User: The target here is a DsbA family protein from Geminicoccus, possibly one domain of it, and the starting binder is a 73-residue minibinder.
Target sequence: MRLGLPLDDLPPGSAQLGLAADFACAWCRLTWHRLKQVARARQIGLCWLPFQVDPTIPPRGVPYRPWLVQRHGGASAADASLQRIRAAGAAEGLRFDLTAIRLQPNTGAAHRLVAAASRSGKGRRAVDLLFDGFFEQGRDIGDLAVLDSIAREVGVPRHGGEIPTIPIAVSAVGAVPVILDKQGDALVGCQPLESIRVFAELALCHPGPGSAFMSPARALRSVAQEGANAQGVQAS
Starting binder: MTEAEVMEEVRRLFRRMTESARINENNEPELNEDVERVMREELEAHMERYGGRISPELARDLRKAFERYLRAL

Structure prediction before any mutation:
Amino acid sequence: MRLGLPLDDLPPGSAQLGLAADFACAWCRLTWHRLKQVARARQIGLCWLPFQVDPTIPPRGVPYRPWLVQRHGGASAADASLQRIRAAGAAEGLRFDLTAIRLQPNTGAAHRLVAAASRSGKGRRAVDLLFDGFFEQGRDIGDLAVLDSIAREVGVPRHGGEIPTIPIAVSAVGAVPVILDKQGDALVGCQPLESIRVFAELALCHPGPGSAFMSPARALRSVAQEGANAQGVQAS
Amino acid sequence: MTEAEVMEEVRRLFRRMTESARINENNEPELNEDVERVMREELEAHMERYGGRISPELARDLRKAFERYLRAL
């Protein structure tokens, strides 16, 4: 079974990891950055599981800072969170220009672009351009004209393909990022690179009979912060 | 023990670490002091029993992953 929208055009039978993520989630971008490194080193196919941190955002978006402040429970907490992600990104050469962002987008159409790109084996580039467009360039990735421009750069139509059903492991967590393996195990939150490497290594090995690695208790313990910001707060 | 059985013990240890940690308000994994001590002891026991039976890379990454959780980083 595929773990989501394939992002790579790898040979059949290649090892796979899934990432449940949203493009408006800064910690998802950092997780994607780390996960790409692990997957490249081990030739693991990556699959995308679309998640919307806030599906109630209207198609035109909402002002970013008020949304962020409400999500974090105050301006101080929001600023501290943005500073932490900016610093974490900088330590790994990943630039966030959070002052350029004007609108919190509805990300539904962005995820549909990934579905279209996945059909052509170009999903990884679409994910990269969507994250960079939003977090580095301040582009409105909820705007269809912006998405048309990104789709042209990828070389795909703006939409097409089917959005996969969210696995129970992700829906039970109710938050992103979540890394999934084919055994049904989940690694919740924006984890250190070393934890992602261990998870990937364990996922490449066949489990013993009747064994599945699952971390449901972690999801429950992080509930107090779920939904504040795109699951960088969920990992908090 | 078979290689698969060794890897299952490592998987169980890693799951226990991830299930014992809480994500704090700063989006960092965190263990309390008593859990931290127990997990450190269990890591060392696993490394002594199984460390020579897994790849050096996995052993290194497992130790580093534990250190990140123990330092709330």
What is this target, and where does the binder sit?

Expert: DsbA-type proteins are best known for forming disulfide bonds in other bacterial proteins. The site is mostly one target helix with neighbouring loops. It mixes greasy residues (target Leu187, Val198, Phe199, Leu202) with charged ones (target Glu194, Arg197, Glu201), and target Trp27 and Arg84 lie at one edge. Binder helices 1 and 3 cover the helix, while a loop and short strand reach the edge. Both the structures and the verdicts on binding are computed, from how a structure prediction model scores each interface; nothing is measured.

User: The first variant is L58Y/Y69L, both on binder helix 3. How does it compare with the starting design as the baseline?

Expert: It is a far poorer predicted binder, so the baseline stays. Leu58 packs on target Val198 and Glu201, and Tyr69 hydrogen-bonds to target Gln191. With both changed, the model no longer places the binder reliably. Leucine cannot make tyrosine's side-chain hydrogen bond, which may contribute, but the two effects can't be separated.

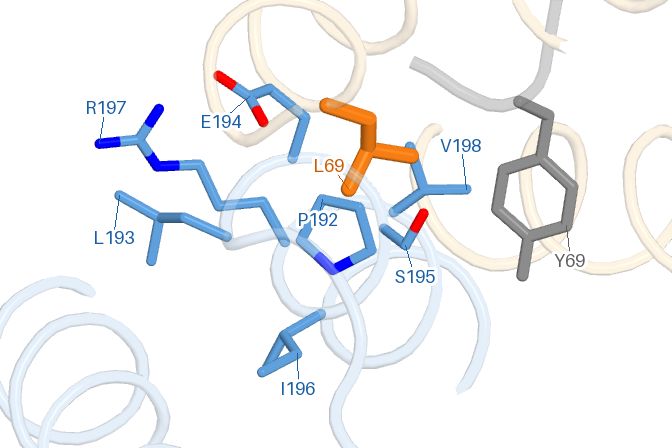
Y69L, with the old side chain in gray, the new one in orange and target residues, including Glu194 and Ser195, in blue. Here and below, any dashes link polar atoms that lie close in one sampled model; the text counts only contacts that most of the models share.

User: What about F14S/R15I, neighbours on helix 1?

Expert: This pair is predicted to be severely damaging, and neither mutation is kept. Phe14 packs on target Leu187, Ser195, Val198, Phe199 and Leu202, and Arg15 rests against target Phe213. The variant has no dependable predicted interface. Serine is small and polar, so it probably leaves much of that greasy surface uncovered; R15I's share is unknown.

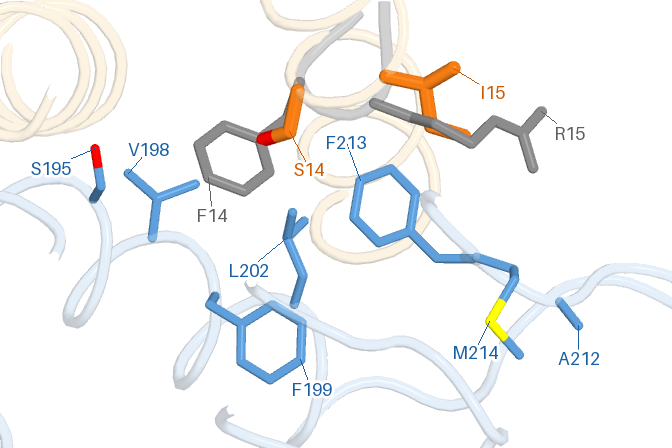
F14S/R15I beside target residues including Ser195, Val198, Phe199, Leu202 and Phe213.

User: Next is I23K/D61W, one mutation on strand 1 and one on helix 3.

Expert: Binding is predicted to weaken greatly, and the baseline is unchanged. Ile23 has no steady target contact, whereas Asp61 forms a salt bridge with target Arg197. Tryptophan is uncharged and cannot replace that bridge, a likely part of the loss. The model gives no trustworthy placement for either new side chain.

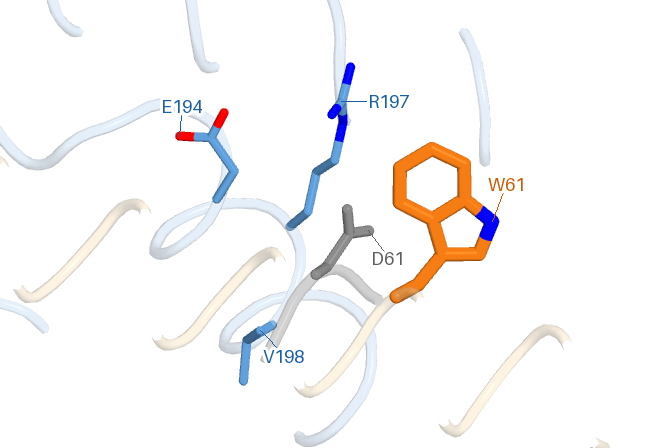
D61W beside target Glu194, Arg197 and Val198.

User: And R11W/E19M, both on helix 1?

Expert: The variant is a much poorer predicted binder and is dropped. Arg11 hydrogen-bonds to the backbone of target Leu202 and packs on Leu202 and Phe213; Glu19 only grazes target residues 214 to 216. Tryptophan offers bulk but no positive charge, which may suit this spot less well. Since the predicted pose becomes uncertain, the blame can't be divided.

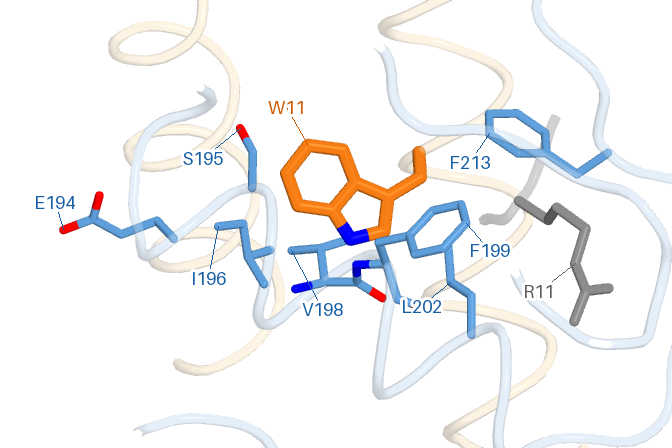
R11W beside target residues including Ser195, Phe199, Leu202 and Phe213.

User: Does E19L/N27G fare differently? Residue 27 is on strand 2.

Expert: No, it is predicted to be highly damaging, and the baseline holds. Asn27 packs on target Trp27, while Glu19 has only its light touch on the target. Glycine has no side chain to cover the tryptophan, a plausible cost, though E19L changes at the same time. The model can't settle on an interface.

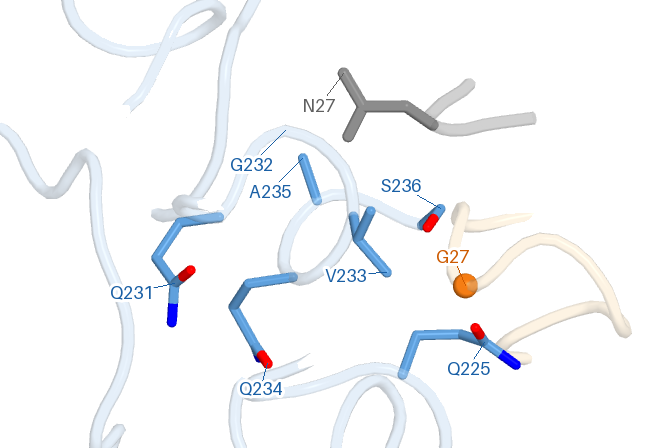
N27G with target residues 231 to 236 and Gln225.

User: Then T18N/L43F, on helices 1 and 2?

Expert: Predicted binding drops sharply, so neither mutation is carried forward. Thr18 packs on target Leu187; Leu43 has no steady target contact. Asparagine is more polar than threonine and may suit a leucine less, but L43F could also matter, perhaps within the binder. No new contacts can be read with confidence.

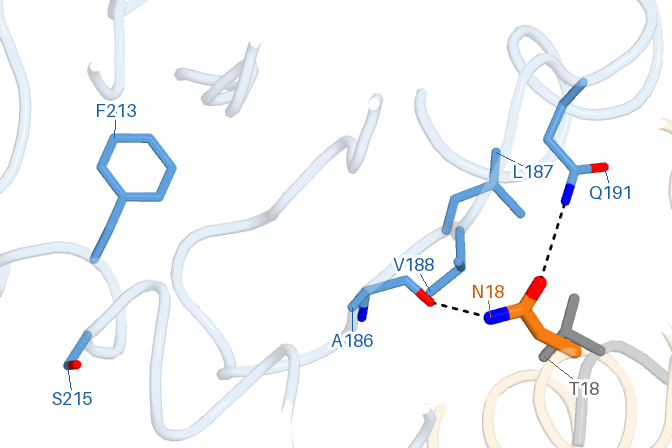
T18N beside target residues including Leu187, Val188, Gln191 and Phe213.

User: I23K returns in I23K/L58D. What is the prediction?

Expert: Again a far poorer predicted binder, with the baseline retained. Leu58 packs on target Val198 and Glu201. Aspartate there puts a negative charge near a greasy valine and a negatively charged glutamate, a likely mismatch. Lys23 is present too, and the uncertain pose hides each mutation's contribution.

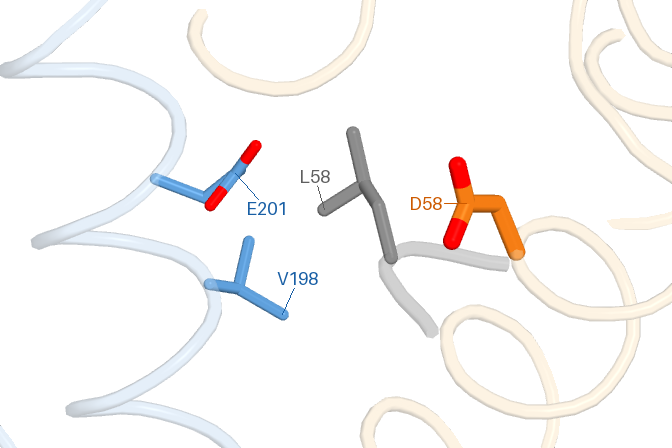
L58D beside target Val198 and Glu201.

User: F14L/D61G keeps residue 14 greasy. Is that enough?

Expert: Not in this pairing: the variant is predicted to bind far more weakly, and the baseline remains. Phe14 covers the patch from target Leu187 to Leu202, and Asp61 pairs with target Arg197. Leucine lacks the aromatic ring and glycine lacks the charge, so either loss could contribute. The predicted interface is too uncertain to say which matters more.

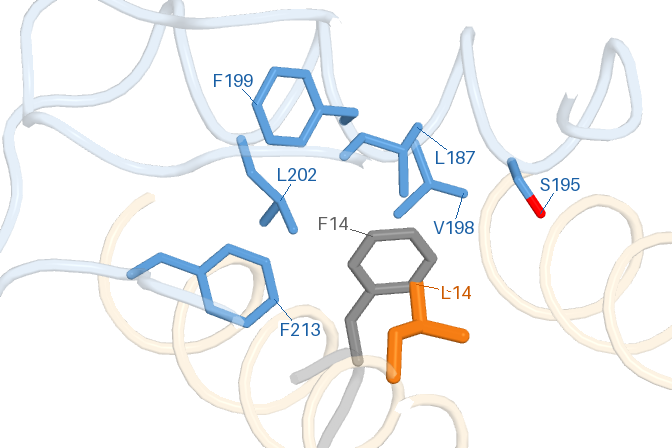
F14L beside target residues including Leu187, Val198, Phe199 and Leu202.

User: V10I/K64V looks mild at residue 10, on helix 1. And residue 64, on helix 3?

Expert: Together they are predicted to be strongly damaging, so both are discarded. Val10 packs on target Leu202, and Lys64 packs on target Glu194. Valine at 64 gives up a positive charge beside a negative residue, a possible reason. V10I keeps the greasy character, yet its effect isn't isolated, and the variant's pose is unreliable.

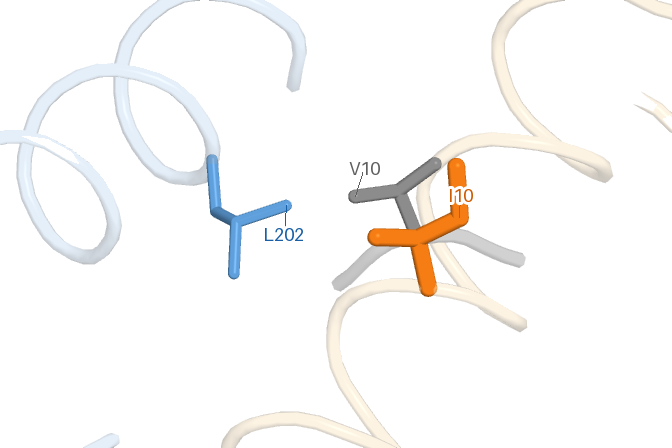
V10I beside target Leu202.

User: How about E25V/L62M, one in a loop and one on helix 3?

Expert: It is a much poorer predicted binder, and the baseline stands. Glu25 lightly touches target Arg84, and Leu62 packs on target Val198. Losing a negative charge near an arginine may hurt, but so slight a contact hardly explains so large a drop. Methionine at 62 is still greasy, and no firm pose shows what it does.

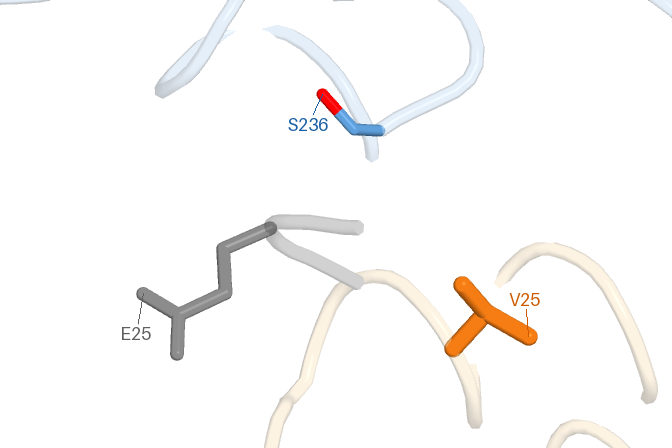
E25V beside target Ser236.

User: N27G comes back in A21V/N27G, with residue 21 in a loop.

Expert: Binding is predicted to be greatly weakened, and the baseline is kept. Ala21 has no steady target contact, while Asn27 packs on target Trp27. The missing side chain at 27 is again a reasonable suspect, though not a proven one. The model finds no interface it can trust.

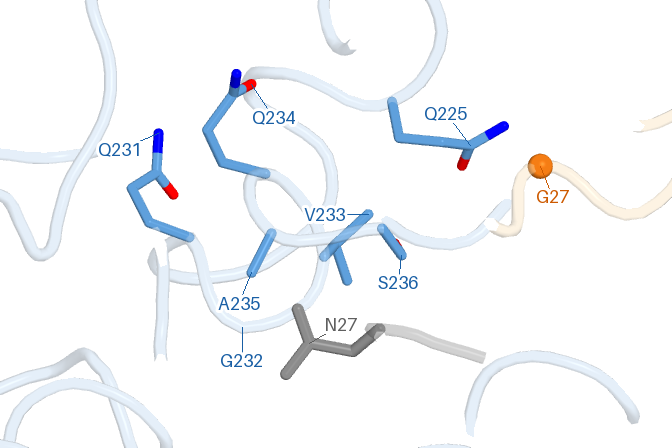
N27G in the A21V/N27G variant, with target residues 231 to 236 and Gln225.

User: And S20F/N27G, with residue 20 on helix 1?

Expert: This too is predicted to be severely damaging, and nothing is carried over. Ser20 has no steady contact with the target; Asn27 has its packing on target Trp27 to lose. N27G has now sat in three heavily weakened variants with three different partners. That points towards it without isolating it, since the pose is unclear each time.

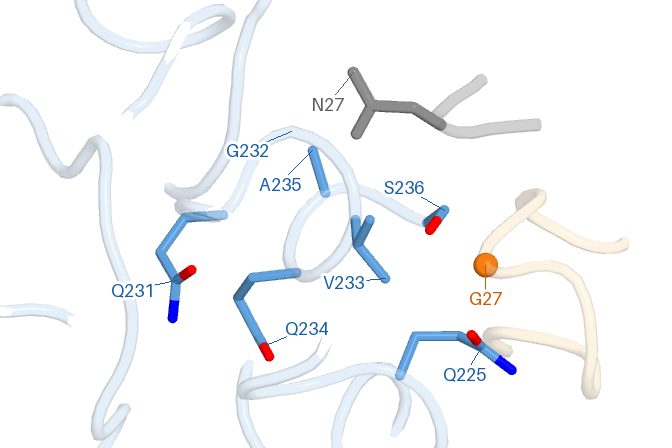
N27G in the S20F/N27G variant, with target residues 231 to 236 and Gln225.

User: N24F/A65S puts an aromatic on strand 1 and a hydroxyl on helix 3. What happens?

Expert: It is a better predicted binder, so both mutations enter the baseline. Ser65 keeps alanine's packing on target Glu194 and Ser195 and adds a hydrogen bond to Ser195. The pose shifts, and Tyr69 also gains a hydrogen bond to Ser195. Residue 24 has no steady target contact before or after, so any benefit from Phe24 would be indirect.

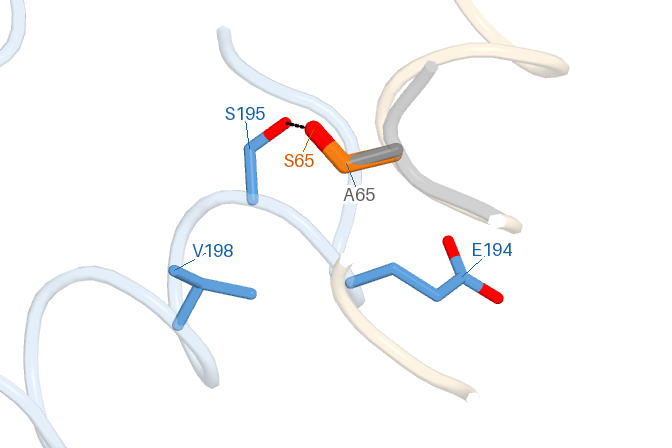
A65S beside target Glu194, Ser195 and Val198.

User: H46F/S65A changes helix 2 and returns residue 65 to alanine. Does that cost anything?

Expert: Overall the variant is predicted to be advantageous, and it becomes the baseline, with Phe24 retained. Ala65 keeps the packing on target Glu194 and Ser195 but loses serine's hydrogen bond. Residue 46 has no steady target contact either way, and Glu19 now lies near the like-charged target Glu226. The contacts don't explain the gain.

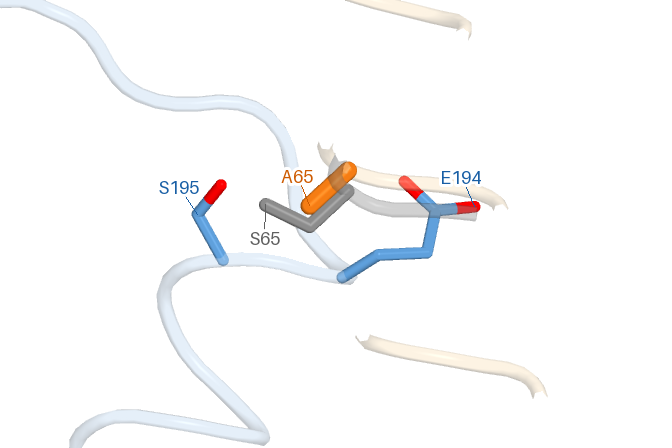
S65A beside target Glu194 and Ser195.

User: Now F14M/E28K, on helix 1 and strand 2.

Expert: It is a poorer predicted binder, and the baseline keeps Phe14 and Glu28. Phe14 packs on target Leu187, Ser195, Val198 and Phe199; Met14 keeps only Ser195 and Val198. Glu28 packs on target Trp27, but Lys28 has no steady contact. The pose shifts and Leu58 loses its packing on target Glu201. Reduced greasy coverage probably matters, though the mutations act together.

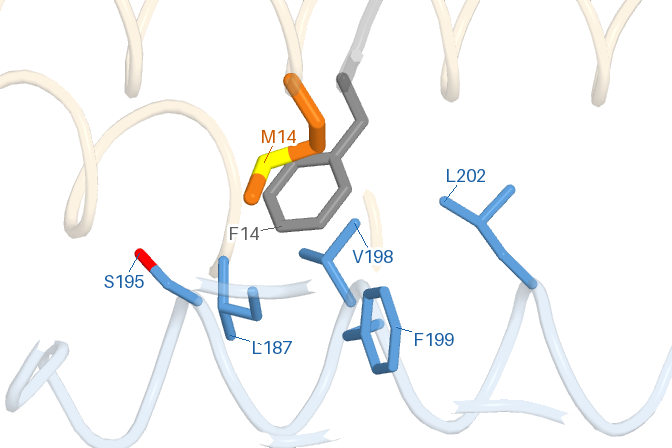
F14M beside target Leu187, Ser195, Val198, Phe199 and Leu202.

User: R68K/Y69R keeps a positive charge at 68. Does that protect binding?

Expert: The variant is predicted to bind far more weakly, so the baseline is unchanged. Lys68 does keep the packing on target Pro192 and Glu194 and the salt bridge with Glu194. Tyr69, however, hydrogen-bonds to target Gln191 and Ser195 and packs on Gln191 and Pro192, while Arg69 barely reaches Gln191. The visible losses are thus at 69, although R68K isn't tested alone.

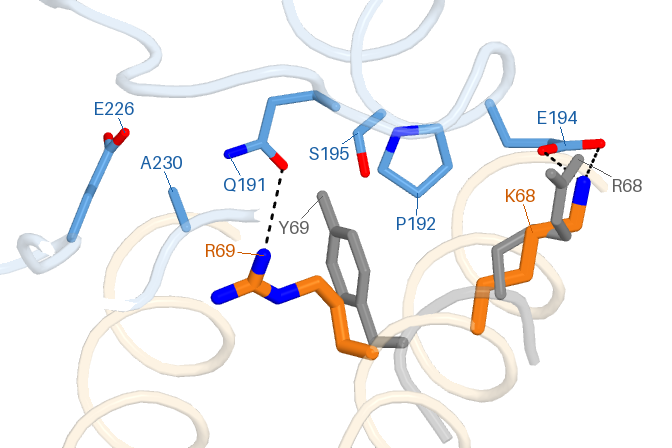
R68K/Y69R beside target residues including Gln191, Pro192, Glu194 and Ser195.

User: And M7N/D61L, on helices 1 and 3?

Expert: It is predicted to be highly damaging, and neither mutation is adopted. Met7 packs on target Cys205, and Asp61 bridges to target Arg197. Leucine removes the negative charge, as tryptophan and glycine do at 61, and that is a likely contributor. Asparagine's effect at 7 can't be separated, because the predicted interface is lost.

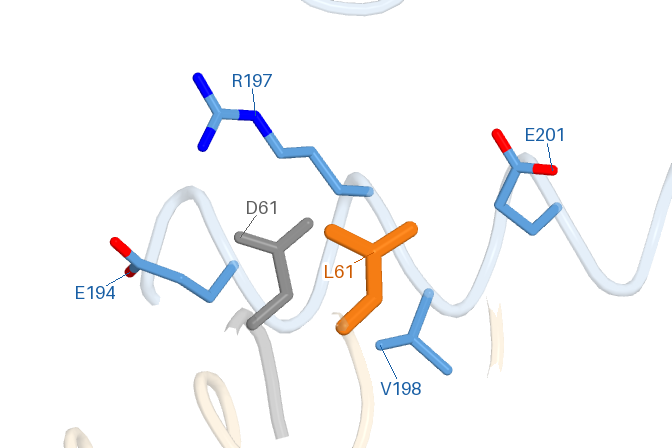
D61L beside target Glu194, Arg197, Val198 and Glu201.

User: Which design is the overall best, and how does it differ from the start?

Expert: The best is the H46F/S65A variant. It differs from the start only by N24F/H46F, as residue 65 is alanine again. It is a far better predicted binder than the start, with a confidently modelled interface. Arg11 now bridges to target Asp181 and Asp185, Arg15 bridges to Asp185, and Ile23 packs on target Val188. Neither phenylalanine is tested alone.
Final binder: MTEAEVMEEVRRLFRRMTESARIFENNEPELNEDVERVMREELEAFMERYGGRISPELARDLRKAFERYLRAL

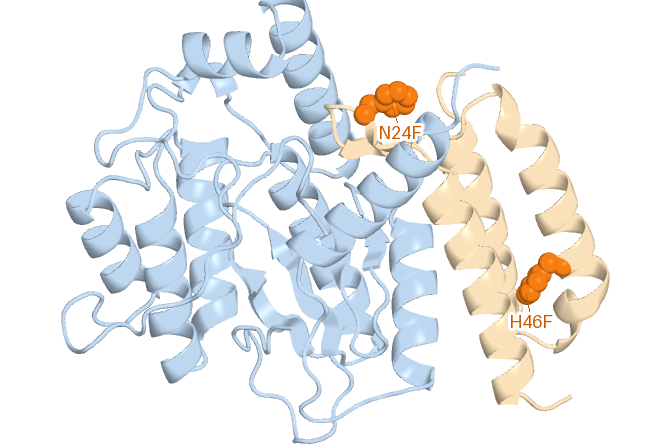
The whole final complex, with the target in pale blue, the binder in pale orange and the side chains that differ from the start as orange spheres.

User: So what does this target want from a binder?

Expert: The predictions favor a greasy centre framed by matched charges. Position 14 favors phenylalanine against target Leu187, Val198 and Phe199; serine, leucine and methionine all appear in weakened variants. Leucine suits 58, where tyrosine and aspartate both fare badly in pairs, and greasy residues at 7, 10 and 62 complete the core.

Around it, aspartate at 61 faces target Arg197, and replacements without its charge are best avoided. Positive side chains fit at 64 and 68 near target Glu194, and at 11 and 15 near target Asp185. Lysine at 68 keeps its contacts, so its cost is unclear. Tyrosine at 69 combines packing with hydrogen bonds that leucine and arginine don't reproduce.

At the edge, asparagine at 27 covers target Trp27, and glycine there is a poor bet. Lysine at 23 is also doubtful, appearing in two strongly weakened pairs. Position 65 accepts alanine or serine in improved variants. Nearly every mutation is tested alongside another, so these are leanings of the model, and whether any design really binds remains unknown.